# Side-chain replacements in a nanobody directed at a DUF3788 protein

The surface covered by the nanobody (the binder) belongs to a DUF3788 domain-containing protein from Bacteroidota (the target). It consists of strands bearing aromatic and aliphatic side chains, bordered by two loops and the N-terminal segment.

Target sequence: MEAQMLLRDADIFPSDKILEEALGKNIHNVLLSFLEAVTNKEYGLVIEWRYYNDGKAWLGKAVYKKKTIFWLSVWEGFFKTSFFFTEKHLEAIAELDISETIKDEFAKAKTIGKLISMIFDVNKEDQLDDLLTVVRFKKSLK

Starting binder sequence: EVQLVESGGGLVQAGGSLRLSCVASGIDLSFRSMAWYRQPPGNERDWVATIALGEKDYADSVKGRFTVSRDNAKNTLYLQMNSLEPEDTATYYCWDYLKDIWGQGTLVTVSS

This is the structural model for those sequences.
Amino acid sequence: MEAQMLLRDADIFPSDKILEEALGKNIHNVLLSFLEAVTNKEYGLVIEWRYYNDGKAWLGKAVYKKKTIFWLSVWEGFFKTSFFFTEKHLEAIAELDISETIKDEFAKAKTIGKLISMIFDVNKEDQLDDLLTVVRFKKSLK
Amino acid sequence: EVQLVESGGGLVQAGGSLRLSCVASGIDLSFRSMAWYRQPPGNERDWVATIALGEKDYADSVKGRFTVSRDNAKNTLYLQMNSLEPEDTATYYCWDYLKDIWGQGTLVTVSS
Repeated sequence: MEAQMLLRDADIFPSDKILEEALGKNIHNVLLSFLEAVTNKEYGLVIEWRYYNDGKAWLGKAVYKKKTIFWLSVWEGFFKTSFFFTEKHLEAIAELDISETIKDEFAKAKTIGKLISMIFDVNKEDQLDDLLTVVRFKKSLK
Repeated sequence: EVQLVESGGGLVQAGGSLRLSCVASGIDLSFRSMAWYRQPPGNERDWVATIALGEKDYADSVKGRFTVSRDNAKNTLYLQMNSLEPEDTATYYCWDYLKDIWGQGTLVTVSS
């Protein structure tokens, strides 16, 4: 059974309470830890929530100095972070200090035109170290 | 079952416009990674445009002339093609990344 995308009511902003109701306490705590890390002064990201009519759901866009770092969506049982790279980033990503599973999945991913997605389905805190490494890498790109 | 059906192709004079439609069934198009490709006669299938979450991207040859969009109420992906040139003559296909499913295509012929 495919997971269900949540936050689909345009009239209900994804406040902290709404995010906890959608994800449950444990996964919401993981999300809070992640968002606290990426929005602190060291990382400097801003999360912009908007309702997108073409998908009829709220998405978070994580921005650093007008550059999109990742997209955030909320699903039944996890939150998803979606990064977009191009083929010029393949070698650098292969050398990141992240799990080989993530690097293998990225190396095998099909392109969507020029874009290659790197996706984290996050429901555990031990996934955050890799995720933050990718955030720093994406921030560093021109 | 998942199906993609393109329509809206036809004969148009250079400088004209067409809007292609790709109607999906069996999937929800919300935020899906999808693309338009085209195959000119006797040539390989070339990428035209991508839509993925809030990202849109285009081949250099069509930037500024083509726009990809979708309408979830109609479960339809669109390609608006303006300022058409004879080199845009091709069969146009929509593609769903996740299911790796293609439509059957719609022919666009641009006459000089």

Residues are numbered sequentially along each chain, without an antibody numbering scheme. All structures and outcomes are computed, and none has been confirmed by experiment. Each step makes one or more replacements in the best design so far, called the reference, and is compared with it.

## E55V and L98K

Together, E55V and L98K may render the binder more potent at binding the target than the starting design. In the binder's CDR2, Glu55 hydrogen-bonds to target Trp71 and rests against target Phe84, whereas valine lies against both rings. A nonpolar side chain plausibly suits this aromatic patch better than a carboxylate. Binder position 98, in CDR3, makes no lasting contact with either side chain, but its contribution cannot be separated out. Both replacements enter the reference.

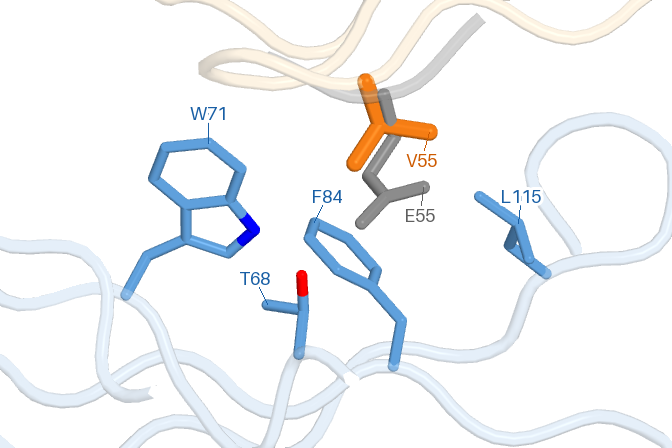
E55V near target Trp71 and Phe84, with the old side chain in gray, the new one in orange and target residues in blue. Each close-up shows one of several predicted models, with close polar atoms joined by dashes; the text follows the consensus of the predictions, so the two can differ.

## F31M, V55Q and D100R

When F31M, V55Q and D100R are modelled together, the complex is strongly destabilized, and no reliable binding arrangement emerges. In the reference, binder Phe31 of CDR1 nestles among target Met5, Tyr52, Gly55, Ala57 and Leu59. The variant removes that ring, makes binder position 55 polar again and puts a positive charge near target Lys110. Any of these could be responsible, and none is kept.

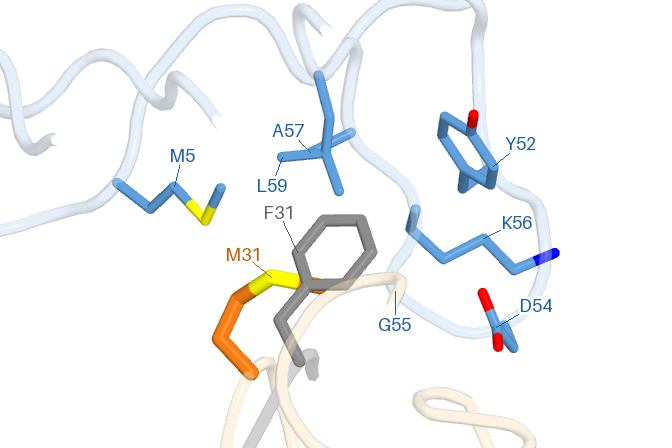
F31M among target Met5, Tyr52, Gly55, Ala57 and Leu59.

## L53K

Of the reference and the L53K variant, the better predicted binder is the reference. Binder Leu53, in CDR2, lies against target Leu59, Trp71 and Phe84, while the lysine variant cannot be placed with confidence. Burying a charge among these hydrophobic groups is probably costly, and leucine stays.

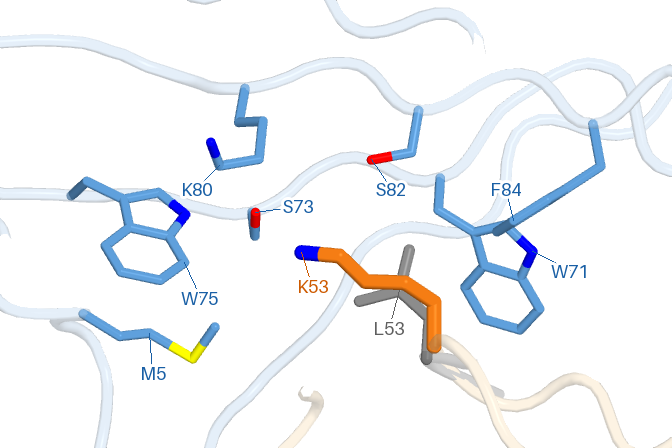
L53K near target Trp71, Ser82 and Phe84.

## L53M

The L53M variant's predicted binding roughly parallels that of the reference. Methionine meets the same target residues as leucine, suggesting that the site accepts nonpolar chains of similar size. Added hydrogen bonds from binder Ser30 and Asn72 to the backbone of target Gly55 bring no clear advantage, and the reference is unchanged.

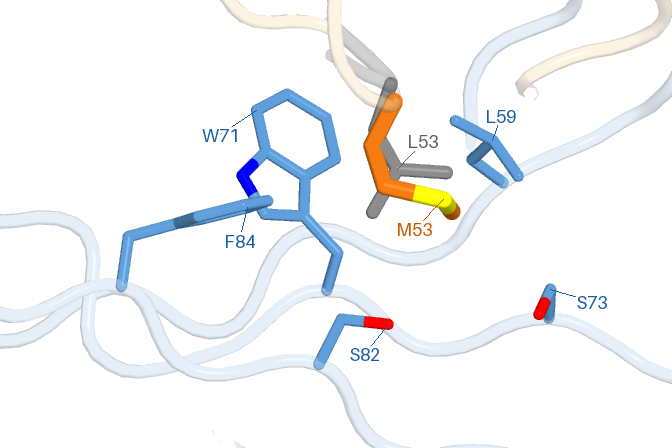
L53M beside target Leu59, Trp71 and Phe84.

## S33V

With S33V, the predicted affinity for the target falls sharply. Binder Ser33, in CDR1, touches target Ile112, and the valine variant yields no dependable model of the complex. Branching next to the backbone may be awkward here, although the contacts do not explain the loss. Serine is retained.

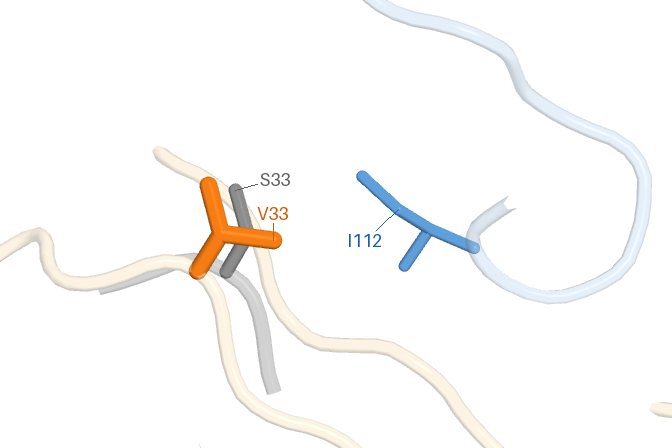
S33V beside target Ile112.

## G54M

G54M is predicted to make the binder more potent than the reference. Binder Gly54, in CDR2, only grazes the target, whereas methionine reaches target Tyr52, Asp54 and Trp71. Its flexible chain probably fills vacant space beside the aromatic rings. Binder Arg70 also forms a salt bridge with target Asp54, and binder Tyr97 gains a backbone hydrogen bond to target Lys110. The variant becomes the reference.

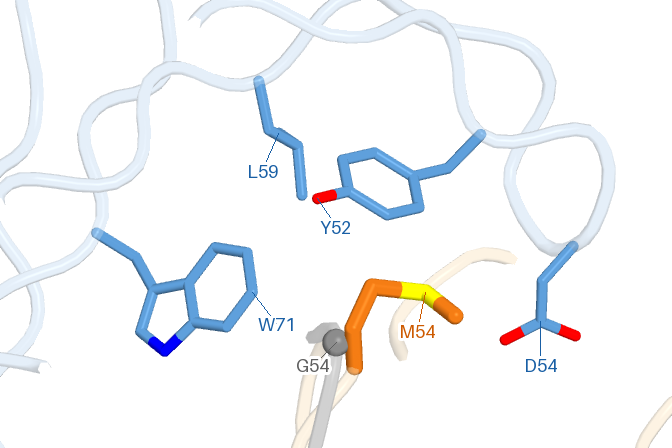
G54M with target Tyr52, Asp54, Leu59 and Trp71.

## F31Y

Modelling F31Y gives a markedly less stable complex. The binder's tyrosine keeps most of the phenylalanine's neighbours, but trades packing against target Tyr52 for hydrogen bonds to the backbone of target Tyr52 and Ala57. Binder Trp95 and Tyr97 also lose contacts with target Ile112 and Lys110, respectively. The pocket seems fitted to an unsubstituted ring, and accommodating the hydroxyl may shift the binder. Phenylalanine stays.

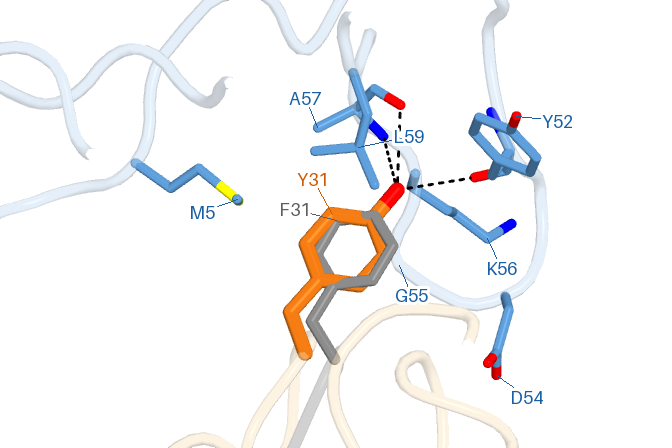
F31Y among target Met5, Tyr52, Gly55, Ala57 and Leu59.

## S33F

Between the reference and the S33F variant, the prediction favors the variant. Where serine touches only target Ile112, phenylalanine also reaches target Phe84, Ser117 and Ile119, and binder Asp60 gains a salt bridge with target Lys114. The ring appears to span a largely hydrophobic gap between loop and strands. Valine's earlier result therefore cannot reflect a simple lack of room, and shape seems to matter. S33F is carried forward.

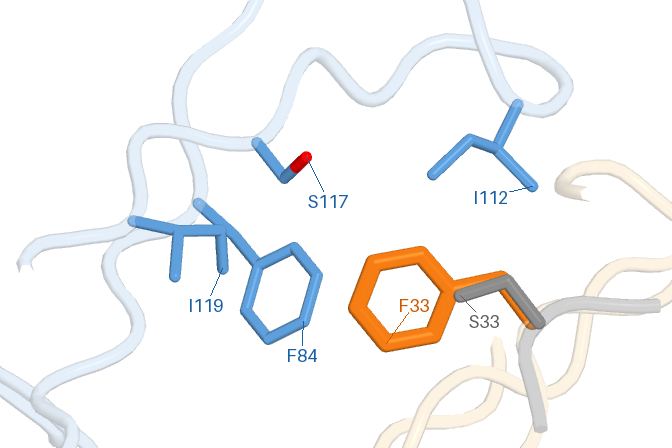
S33F with target Phe84, Ile112, Ser117 and Ile119.

## T50F, L53F and Y58H

In predicted binding, the variant combining T50F, L53F and Y58H falls far short of the reference, and its placement is uncertain. Within the binder's CDR2, T50F removes a hydrogen bond to the backbone of target Ile112, L53F adds bulk against target Trp71 and Phe84, and Y58H alters a marginal contact with target Lys114. Crowding or the missing bond could explain the result. All three are discarded.

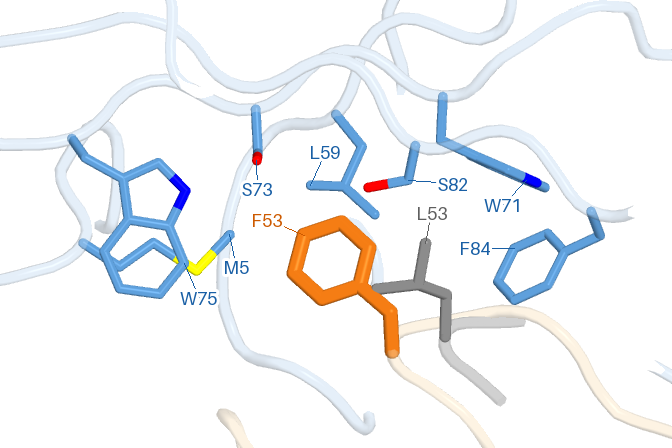
L53F near target Leu59, Trp71 and Phe84.

## F33L, L53I and V55I

With F33L, L53I and V55I, the computed affinity falls. Binder Leu33 keeps target Phe84 but no longer reaches target Ile112, Ser117 or Ile119. Binder Ile53 preserves leucine's contacts, while binder Ile55 exchanges target Trp71 for Leu115. Reduced coverage at position 33 is a plausible cause, though it is not isolated. The reference stands.

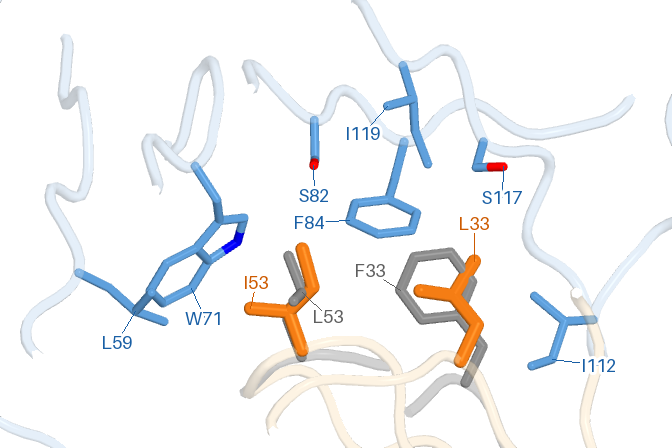
F33L and L53I with target Trp71, Phe84, Ile112, Ser117 and Ile119.

## F31L

F31L is expected to leave the binder far less potent than the reference. Leucine still touches target Met5, Gly55 and Leu59 but loses target Tyr52 and Ala57. Taken with the tyrosine result, this suggests that the pocket needs both the reach of a ring and a nonpolar tip. The replacement is dropped.

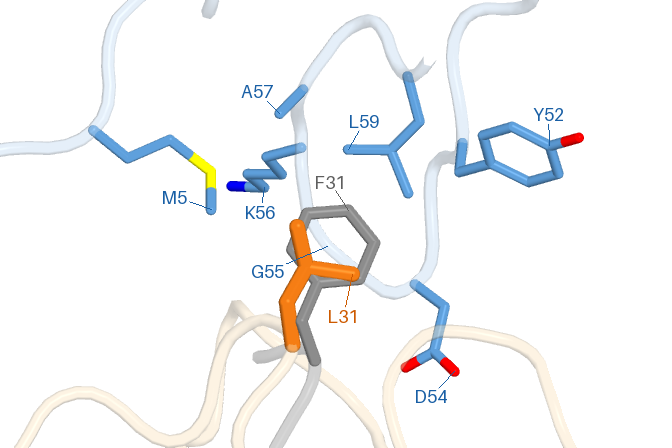
F31L among target Met5, Tyr52, Gly55, Ala57 and Leu59.

## K98Y

When K98Y is modelled, the stability of the complex is essentially unaffected. In the current reference, binder Lys98 forms a salt bridge with target Glu2, whereas tyrosine finds no persistent partner. The ion pair apparently contributes little, perhaps because it is exposed to water. Lysine remains.

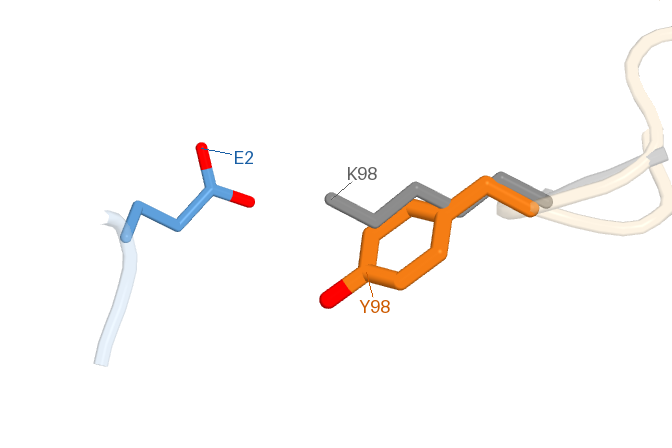
K98Y with target Glu2.

## Y97D

Of the reference and the Y97D variant, the reference is predicted to bind far better. Binder Tyr97, in CDR3, lies against target Lys110 and Ile112 and makes a backbone hydrogen bond to that lysine. Aspartate keeps only the isoleucine contact and forms no salt bridge. This target loop seems to reward a broad packing surface more than an opposite charge, and tyrosine is kept.

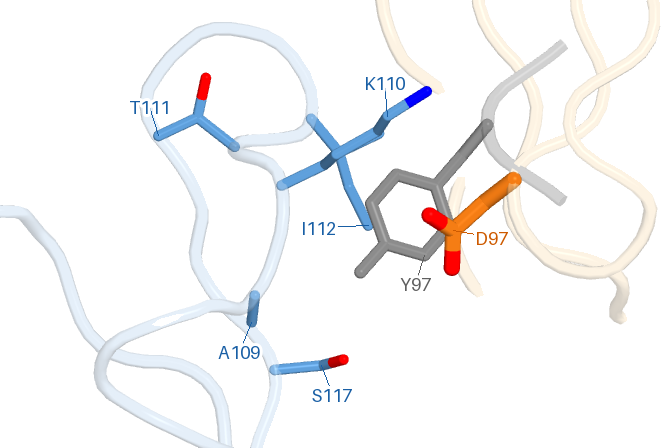
Y97D beside target Lys110, Thr111 and Ile112.

## T50S, D57V and D100W

The variant carrying T50S, D57V and D100W underperforms the reference in predicted binding. Binder Ser50 preserves threonine's packing and hydrogen bond at target Ile112. Binder Val57 reaches target Leu115 and binder Trp100 rests on target Lys110, where the aspartates scarcely engage the target. However, binder Tyr97 loses its backbone hydrogen bond, possibly because the tryptophan disturbs CDR3. The cause is unresolved, and none of the replacements is adopted.

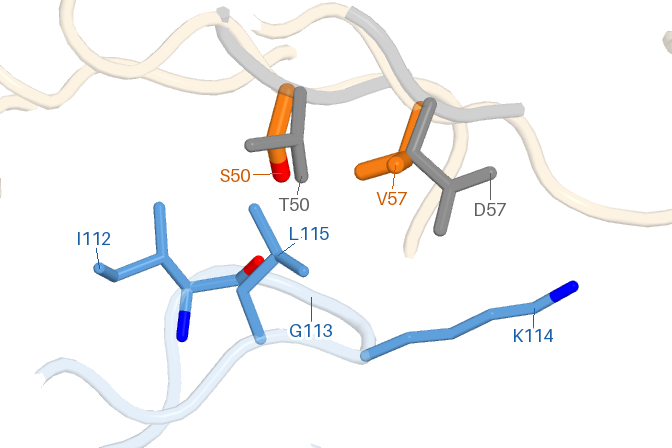
T50S and D57V along target Ile112, Gly113, Lys114 and Leu115.

## D28T, S30G and D57A

With D28T, S30G and D57A, the predicted affinity rises. In the binder's CDR1, position 28 has no stable contact before or after, and Gly30 only brushes target Asp54 and Gly55, giving up serine's packing on the latter. Binder Phe31 now also touches target Asp54, and binder Ala57 meets target Leu115. Some contacts disappear, including the salt bridge from binder Asp60 to target Lys114. A better-seated CDR1 or the new nonpolar contact may compensate, but no single replacement can be credited. All three join the reference.

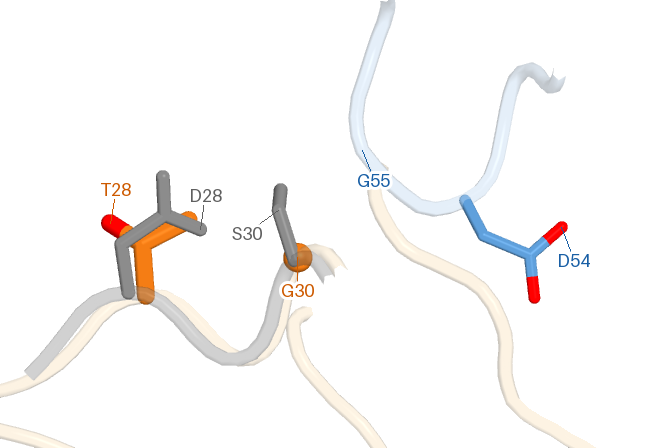
S30G and D28T with target Asp54 and Gly55.

## F31I and Y97K

F31I and Y97K together may render the binder much less potent, and the variant has no convincing position on the target. The binder loses the ring that fills the pocket by target Tyr52 and the ring that covers target Lys110 and Ile112. The new lysine may also be repelled by target Lys110. The result agrees with the earlier single replacements at both positions, and the reference is retained.

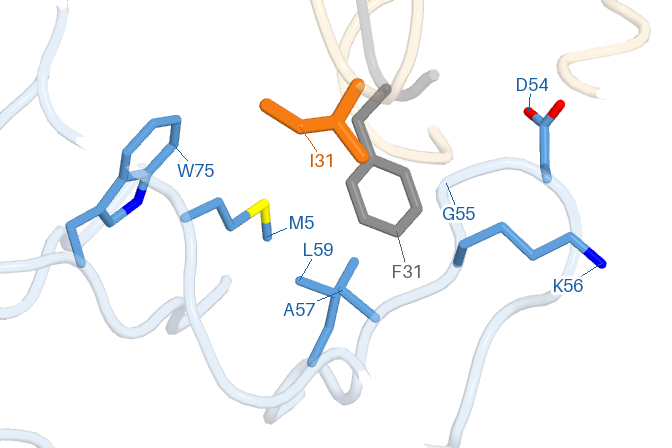
F31I among target Met5, Asp54, Gly55, Ala57 and Leu59.

## G30N

When G30N is modelled, the complex is destabilized. Binder Asn30 only skims target Arg8, Asp54 and Gly55, while binder Arg70 loses its packing and salt bridge with target Asp54. The larger side chain may unsettle the fit around this target loop without adding a firm contact. Glycine stays.

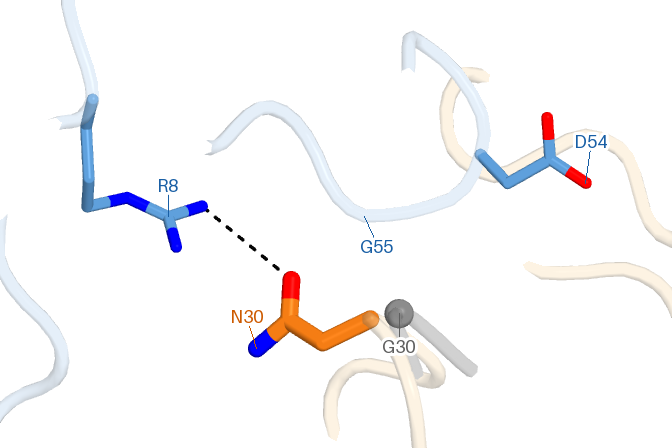
G30N near target Arg8, Asp54 and Gly55.

## The resulting design

The best design overall carries D28T, S30G, S33F, G54M, E55V, D57A and L98K. It is predicted to bind far better than the starting nanobody, and its interface is modelled with confidence.

Final binder sequence: EVQLVESGGGLVQAGGSLRLSCVASGITLGFRFMAWYRQPPGNERDWVATIALMVKAYADSVKGRFTVSRDNAKNTLYLQMNSLEPEDTATYYCWDYKKDIWGQGTLVTVSS

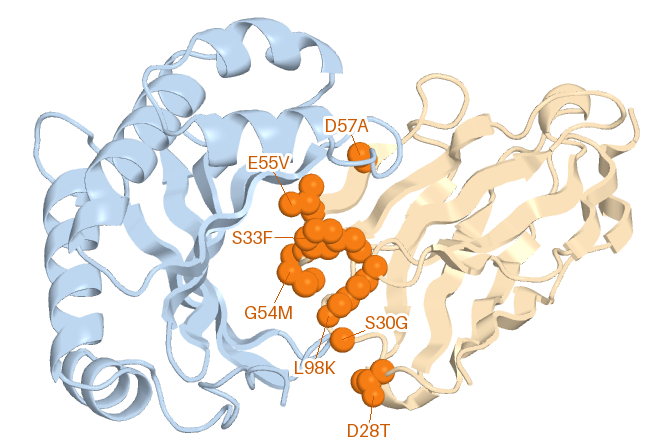
The final complex, with the target in pale blue, the binder in pale orange and side chains that differ from the start as orange spheres.

## What the target asks of a binder

The predictions favor an interface built on well-fitted aromatic rings. Binder Phe31 occupies the pocket formed by target Met5, Tyr52, Gly55, Ala57 and Leu59, binder Phe33 spans target Phe84, Ile112 and Ile119, and binder Tyr97 covers target Lys110 and Ile112.

Around target Trp71 and Phe84, they favor nonpolar CDR2 side chains: leucine or methionine at binder position 53, methionine at 54 and probably valine at 55. The best design also keeps a small hydroxyl residue at 50, bonded to the backbone of target Ile112, and small residues at 30 and 57, although the evidence for these comes mainly from combined replacements.

The predictions disfavor tyrosine or leucine at binder position 31, valine at 33, lysine at 53, aspartate at 97 and asparagine at 30. Added hydrogen bonds or salt bridges do not reliably improve predicted binding, and on this surface they appear to be a poor exchange for close nonpolar packing.